Side-chain swaps in a minibinder against a GYD domain protein

The target was a GYD domain-containing protein from Hyphomicrobiales.

Target sequence: MSKYLITGTTTPEFASAMLSKPQNRFDVAKPFFDQVGVEIIEIFYTSGSAPNMFMICSGDSDAKVEALTNITYATGTYRDLSWSRIYSAQEYKEMFEYGHKIMDGYVSALAASEG

Starting binder sequence: SLERERARLERELARERRELARLAKEAAKLAKGFLDEWAEIQKELGDSPEGEARKDQAVLDFLEDSKDVLGKMREQHDKIDAVRAQIAEVDARS

Structure prediction before any mutation:
Amino acid sequence: MSKYLITGTTTPEFASAMLSKPQNRFDVAKPFFDQVGVEIIEIFYTSGSAPNMFMICSGDSDAKVEALTNITYATGTYRDLSWSRIYSAQEYKEMFEYGHKIMDGYVSALAASEG
Amino acid sequence: SLERERARLERELARERRELARLAKEAAKLAKGFLDEWAEIQKELGDSPEGEARKDQAVLDFLEDSKDVLGKMREQHDKIDAVRAQIAEVDARS
């Protein structure tokens, strides 16, 4: 299972709709995300700057996350909406440990060819 | 005048917002079709290997089928942002 960060900027139309009929966007979106096999972990909004919506979710398919992001975008309530894979600090370290291993081998091959 | 320029920009904003709404309606039809197809596959095949393969294909088809209208929506948001910025400029001068 991978973790994803979905990031967006709400429109004035979103604000108007929420003022007219306040709702918990986590509760409303959860059934649709669950249907496709993507678990919403949390949704945060900021009061200050764009982007102002951040959702953390878990799934096993980049394409499914993209589809759900596009469905959400199709509602017209976000000026922009995108996603990225996110990694724990430990996972991120492990990615660099692999790079370090490969880089060392490359440097050693260059040194041998010059020697 | 600034009044006439603001009125022109408001009419332009209204036109561009109507086009965004039309595009959003088009995109929503595609999204509904995808979710309906997913539900039908789930009902017929569940989480079987064939069911999962068909759901995966439905996702890829939706991504392909929707990309043009979603791209146009992104462009439409840029147009709306530009008009709103011009209105804000006029308001700052008045």
């Amino acid at each position: 299972m991978s973790k994803y960060l979905i990031t967006g900027t709400t429109t004035p139309e979103f604000a108007s709709a929420m003022l007219s009929k306040p709702q918990n966007r986590f509760d409303v979106a959860k059934p649709f995300f669950d249907q496709v096999g993507v678990e919403i972990i949390e949704i945060f909004y900021t009061s200050g700057s764009a982007p102002n919506m951040f959702m953390i979710c878990s799934g096993d398919s980049d394409a499914k996350v993209e589809a759900l992001t596009n469905i959400t975008y199709a509602t017209g309530t976000y000026r922009d909406l995108s996603w990225s894979r996110i990694y724990s600090a430990q996972e991120y370290k492990e990615m660099f440990e692999y790079g370090h291993k490969i880089m060392d081998g490359y440097v050693s091959a260059l040194a041998a060819s010059e020697g | 005048s600034l009044e006439r320029e603001r009125a022109r920009l408001e009419r332009e904003l209204a036109r561009e917002r109507r086009e965004l709404a039309r595009l959003a309606k088009e995109a929503a039809k595609l999204a509904k079709g995808f979710l309906d197809e997913w539900a039908e596959i789930q009902k017929e095949l569940g989480d079987s290997p064939e069911g999962e393969a068909r759901k995966d294909q439905a996702v890829l088809d939706f991504l392909e089928d929707s990309k043009d209208v979603l791209g146009k929506m992104r462009e439409q948001h840029d147009k709306i942002d530009a008009v709103r910025a011009q209105i804000a400029e006029v308001d700052a001068r008045s």

Every structure and every verdict on binding here came from computation, not measurement.

The first variant swapped the binder's Phe34 to Asn, Leu60 to Val and Leu70 to Phe. Its predicted binding strength shrank sharply, and no reliable complex emerged. Phe34 had rested on the target's Ile71, and Leu70 on its Asn70 and Ala74, while Leu60 had no lasting contact. Lost nonpolar cover at 34 or crowding at 70 could have been responsible.

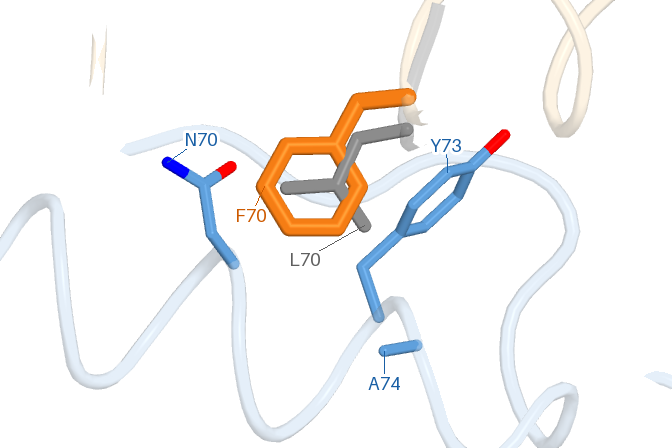
The binder's Leu70 to Phe swap beside target Asn70, Tyr73 and Ala74, with the old side chain gray, the new one orange and target residues blue. Dashes in these pictures mark polar contacts in a single prediction; only those that persist from model to model count as bonds in the text.

Swapping Glu10 to Leu left predicted affinity about level with the starting design, which remained the best design so far. Neither side chain made lasting contact with the target, so the change in chemistry probably went unfelt.

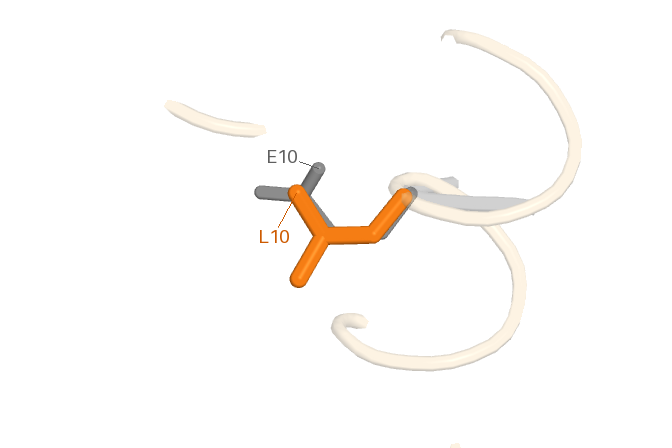
Glu10 to Leu, with no target residue near enough to draw.

Trp38 to Tyr, Val59 to Trp and Asp81 to Tyr were evaluated together, and the prediction was strongly unfavorable, with no dependable pose. Trp38 had touched the target's Gln35, Val36 and Lys64, Val59 its Ala63 and Lys64, and Asp81 had formed a salt bridge with its Arg79. Added bulk at 59 and the lost charge pair were both plausible causes.

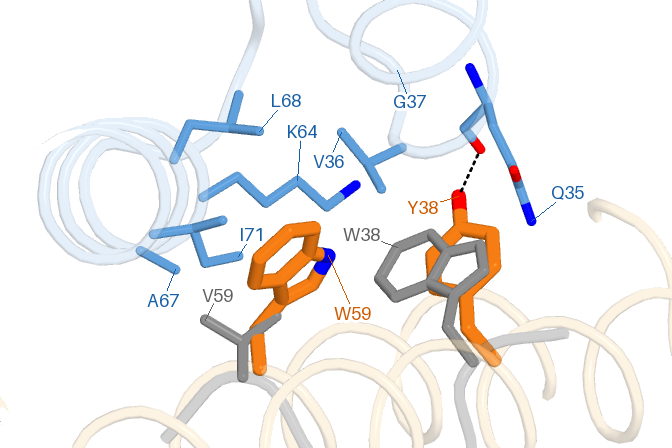
Val59 to Trp and Trp38 to Tyr, near target Gln35, Val36, Lys64, Ala67 and Ile71.

Changing Phe62 to Trp, His77 to Leu and Arg84 to Val lowered predicted affinity greatly and left the binder's placement uncertain. Phe62 had covered the target's Ala67 and Ile71, His77 had hydrogen-bonded to its Tyr78 backbone, and Arg84 had paired with its Glu13. Leucine and valine side chains cannot make such polar links, and tryptophan may have been oversized.

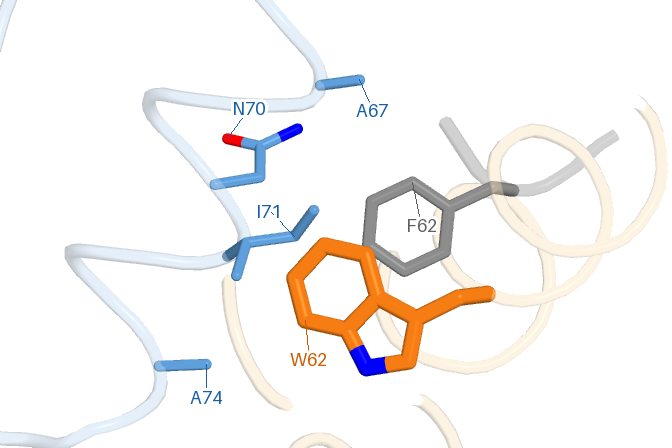
Phe62 to Trp beside target Ala67, Asn70, Ile71 and Ala74.

Asp56 to Met, Ser66 to Asp and Leu70 to Glu severely destabilized the modelled complex, which had no trustworthy pose. Asp56 and Ser66 had only grazed the target's Lys64 and Asn70, respectively. Glutamate at 70 may have buried a charge where leucine had covered the target's Ala74, though the swaps were not separated.

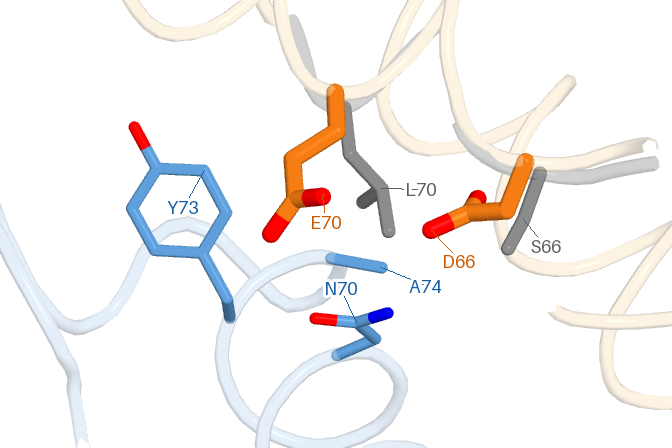
Leu70 to Glu and Ser66 to Asp, near target Asn70, Tyr73 and Ala74.

The variant with Phe34 to Tyr, Leu63 to Phe and Leu70 to Arg was predicted to bind far worse, could not be placed reliably, and was dropped. Leu63 had lain across the target's Ala63, Glu66 and Ala67. A ring there, a hydroxyl near the target's Ile71 or a charge over its Ala74 could each have spoiled a snug, largely nonpolar fit.

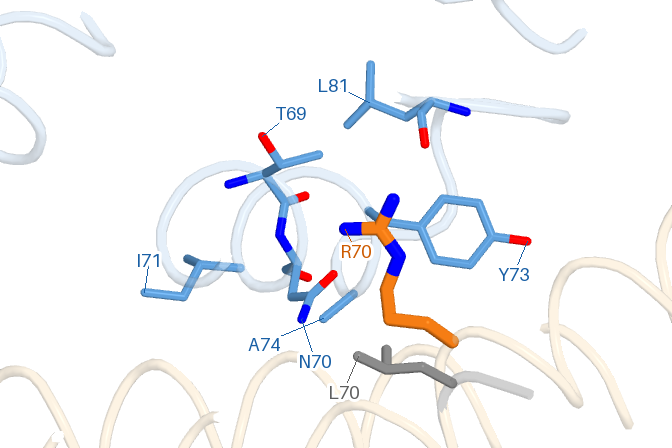
Leu70 to Arg, with the variant laid onto the earlier design's pose, near target Asn70, Ile71, Tyr73 and Ala74.

With Ala31 swapped to Val, predicted binding weakened. Valine still touched the target's Ile71, but the binder's Leu35 no longer did, and Trp38 lost its hydrogen bond to the target's Gln35 backbone. A new salt bridge from Asp56 to the target's Lys64 did not compensate. The branched side chain probably propped the helix away from the surface.

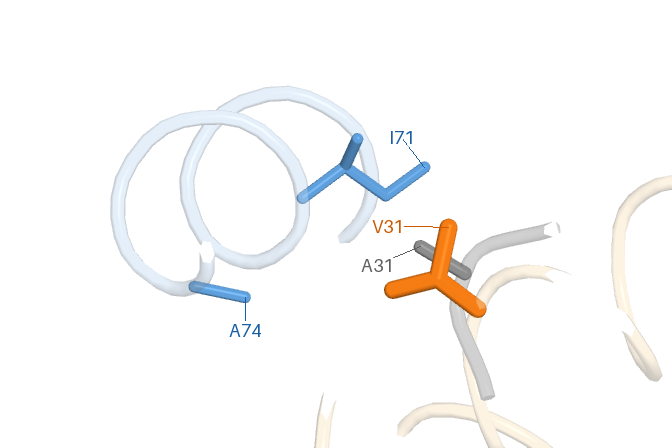
Ala31 to Val beside target Ile71 and Ala74.

After His77 to Tyr, predicted affinity fell below that of the best design so far. Tyrosine kept contact with the target's Tyr73 and Arg79 and reached its Thr11, but gave up histidine's hydrogen bond to the Tyr78 backbone. The binder's Met73 also lost the target's Ala74, and Arg74 its backbone hydrogen bond to the target's Tyr73. The longer side chain apparently unsettled its neighbors.

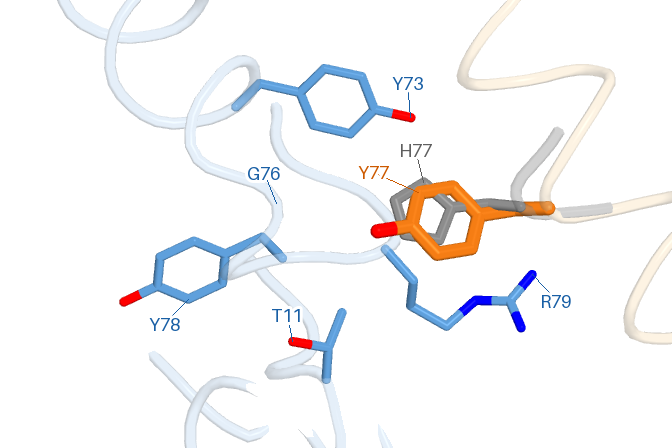
His77 to Tyr among target Thr11, Tyr73, Gly76, Tyr78 and Arg79.

The combination of Glu52 to Phe, Leu63 to Ile and Asp78 to Phe was predicted to be unfavorable. Neither phenylalanine held onto the target, whereas Glu52 had brushed its Lys64 and Asp78 had paired with its Arg79. Ile63 kept the target's Ala63 and Glu66 but lost Ala67, and Trp38 lost its Gln35 hydrogen bond and Lys64 contact. Ser66 gained a hydrogen bond to the target's Asn70, and Leu70 reached its Tyr73. The missing salt bridge may have outweighed these gains.

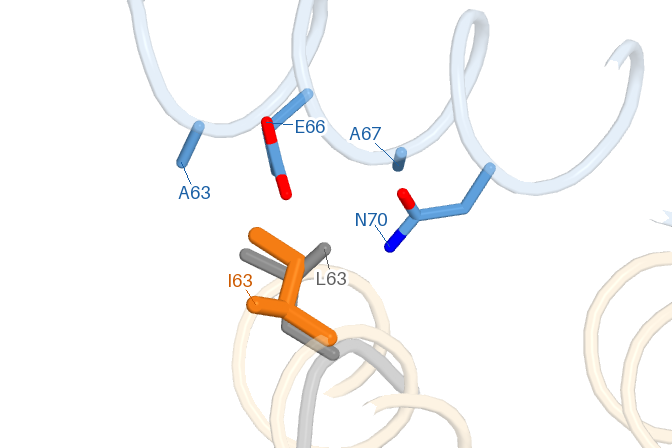
Leu63 to Ile beside target Ala63, Glu66, Ala67 and Asn70.

Together, Ala27 to Ser, Phe62 to Met and Leu63 to Phe cut predicted affinity steeply, leaving no credible pose. Ala27 had sat against the target's Ala74, and Phe62 and Leu63 had shared its Ala67. Polarity at 27, the loss of a flat ring at 62 or extra bulk at 63 might each have hurt.

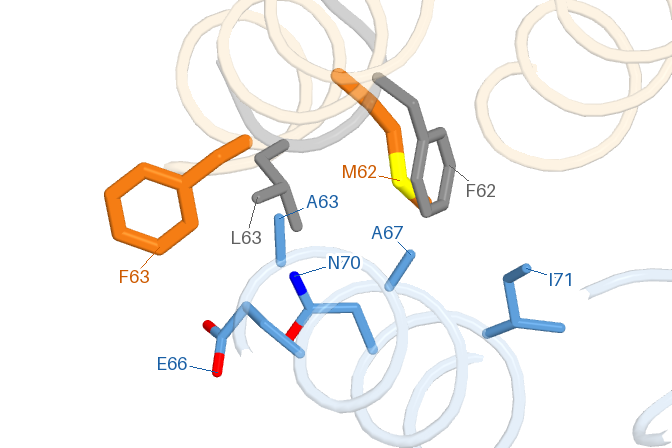
Leu63 to Phe and Phe62 to Met, near target Ala63, Glu66, Ala67, Asn70 and Ile71.

Val59 to Tyr alone badly destabilized the predicted complex, and no firm pose remained. Valine had fitted against the target's Ala63 and Lys64. As with the earlier variant carrying tryptophan here, the likely explanation was too little room for a ring.

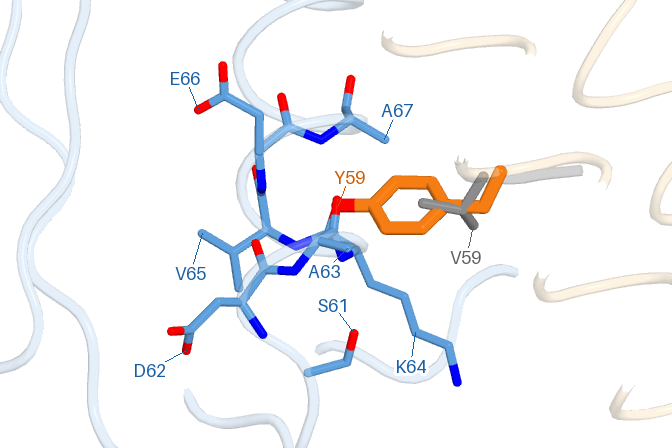
Val59 to Tyr, with the variant laid onto the earlier design's pose, near target Asp62, Ala63, Lys64 and Ala67.

The Leu35 to Tyr variant was predicted to bind much worse, lacked a dependable pose and was set aside. Leucine had nestled against the target's Phe32 and Ile71, a greasy site that probably could not accommodate a longer, rigid side chain ending in a hydroxyl.

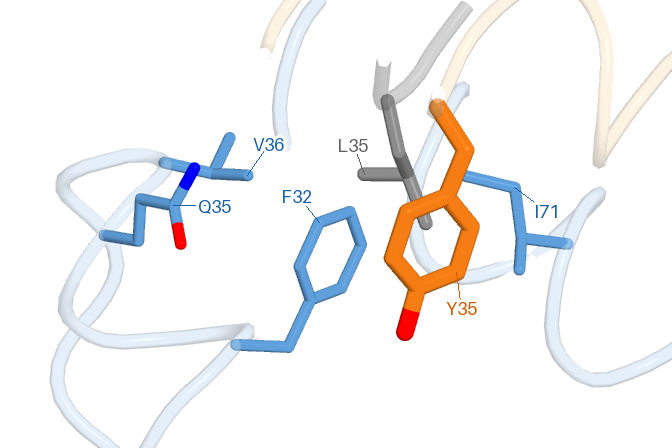
Leu35 to Tyr among target Phe32, Gln35, Val36 and Ile71.

With Val59 to Ile, Leu63 to Phe and Leu70 to Phe, predicted binding strength dropped heavily and the pose was unresolved. All three enlarged side chains that had lain along the target's helix from Ala63 to Ala74. The swaps preserved hydrophobicity, so shape was the likelier problem.

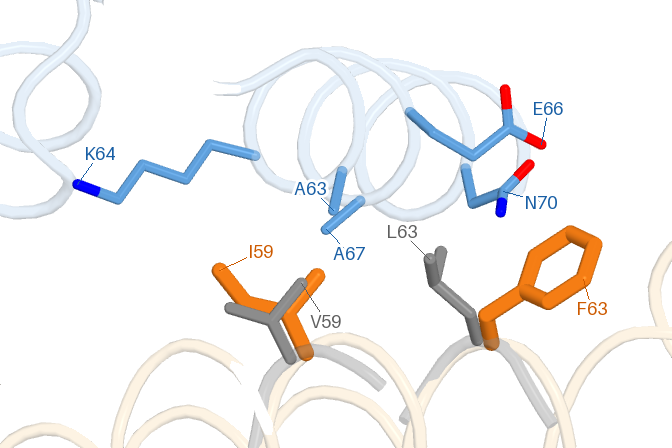
Leu63 to Phe and Val59 to Ile, near target Ala63, Lys64, Glu66, Ala67 and Asn70.

With Ala28 to Glu, Leu63 to Ile and Arg84 to Tyr, predicted affinity improved, and all three swaps were carried forward. Glu28, like alanine, only skimmed the target's Ala74. Ile63 kept leucine's contacts, and Tyr84 stayed on the target's Pro12 while replacing the salt bridge to its Glu13 with a hydrogen bond. Ser66 again bonded to the target's Asn70, and Leu70 reached its Tyr73. Both Ile63 variants showed these gains, suggesting that isoleucine reseated the helix, but their opposite outcomes prevented crediting any single swap.

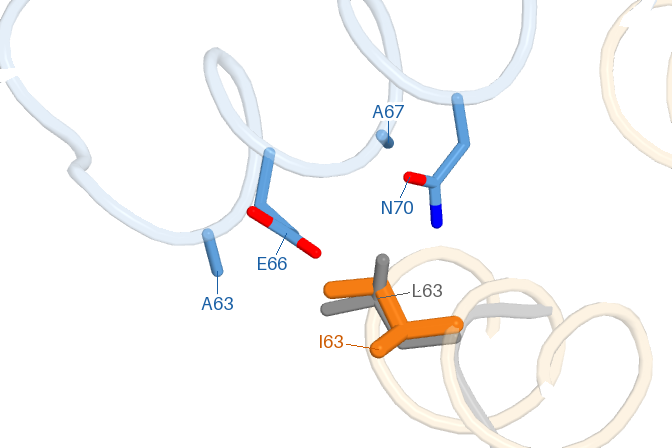
Leu63 to Ile against target Ala63, Glu66, Ala67 and Asn70.

Trp38 to Phe was evaluated on this new best design so far, and the prediction was favorable, so it was kept. Phenylalanine still touched the target's Gln35 and Val36 but gave up the backbone hydrogen bond and the Lys64 contact. The contacts did not explain the gain, though a smaller ring may have fitted more easily. Losing that bond was thus unlikely to explain the earlier setbacks by itself.

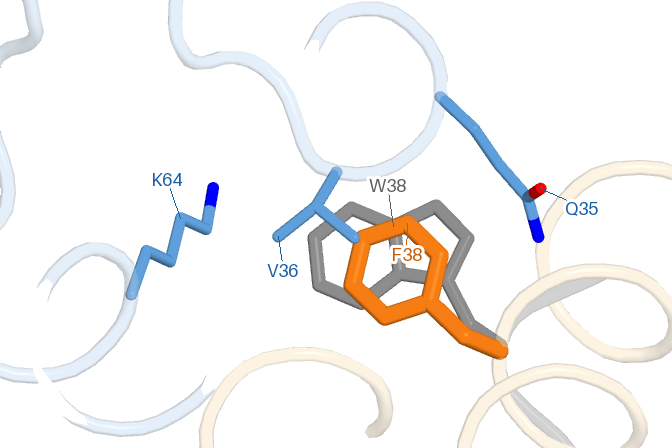
Trp38 to Phe beside target Gln35, Val36 and Lys64.

Swapping Ala24 to Ser raised predicted affinity further and was also retained. Alanine had scarcely reached the target's Ala74, whereas serine hydrogen-bonded to the backbone of Ala74 and Thr75. These residues end a target helix, where free carbonyls probably welcomed a small donor.

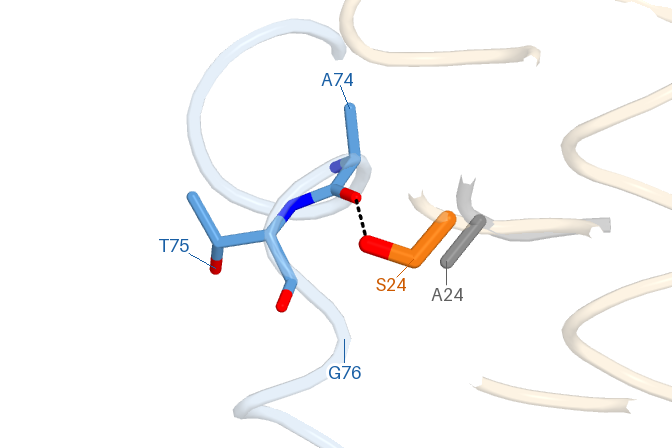
Ala24 to Ser beside target Ala74, Thr75 and Gly76.

The best design overall carried Ser24, Glu28, Phe38, Ile63 and Tyr84. It was predicted to bind far better than the start, with a confidently modelled interface.

Final binder sequence: SLERERARLERELARERRELARLSKEAEKLAKGFLDEFAEIQKELGDSPEGEARKDQAVLDFIEDSKDVLGKMREQHDKIDAVYAQIAEVDARS

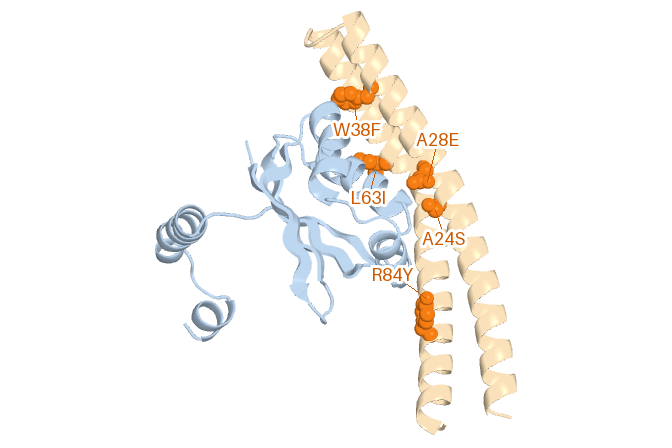
The whole final complex, with the target pale blue, the binder pale orange and side chains that differ from the start as orange spheres.

The predictions favored a closely fitted nonpolar core along the target's helix from Ala63 to Ala74. The binder's Ala31, Phe34, Leu35 and Phe62 surrounded the target's Ile71, with Val59, Ile63, Leu70, Met73 and Ala27 covering the flanks. Single swaps favored alanine over valine at binder position 31, leucine and valine over tyrosine at 35 and 59, and phenylalanine over tryptophan at 38, against the target's Val36. Phenylalanine at 63 and all replacements at 34, 62 and 70 appeared only in poorly scoring combinations, so they call for caution without being individually ruled out.

Around that core, the predictions favored well-placed hydrogen bonds, especially from serine at 24 to the target's helix end and from histidine at 77 to its Tyr78 backbone. The final design also kept Ser66 bonded to the target's Asn70, and salt bridges from Asp81 to its Arg79 and from Arg17 to its Glu13. The main things to avoid were extra bulk in the core and, less certainly, charges over nonpolar patches or the loss of acidic partners for Arg79.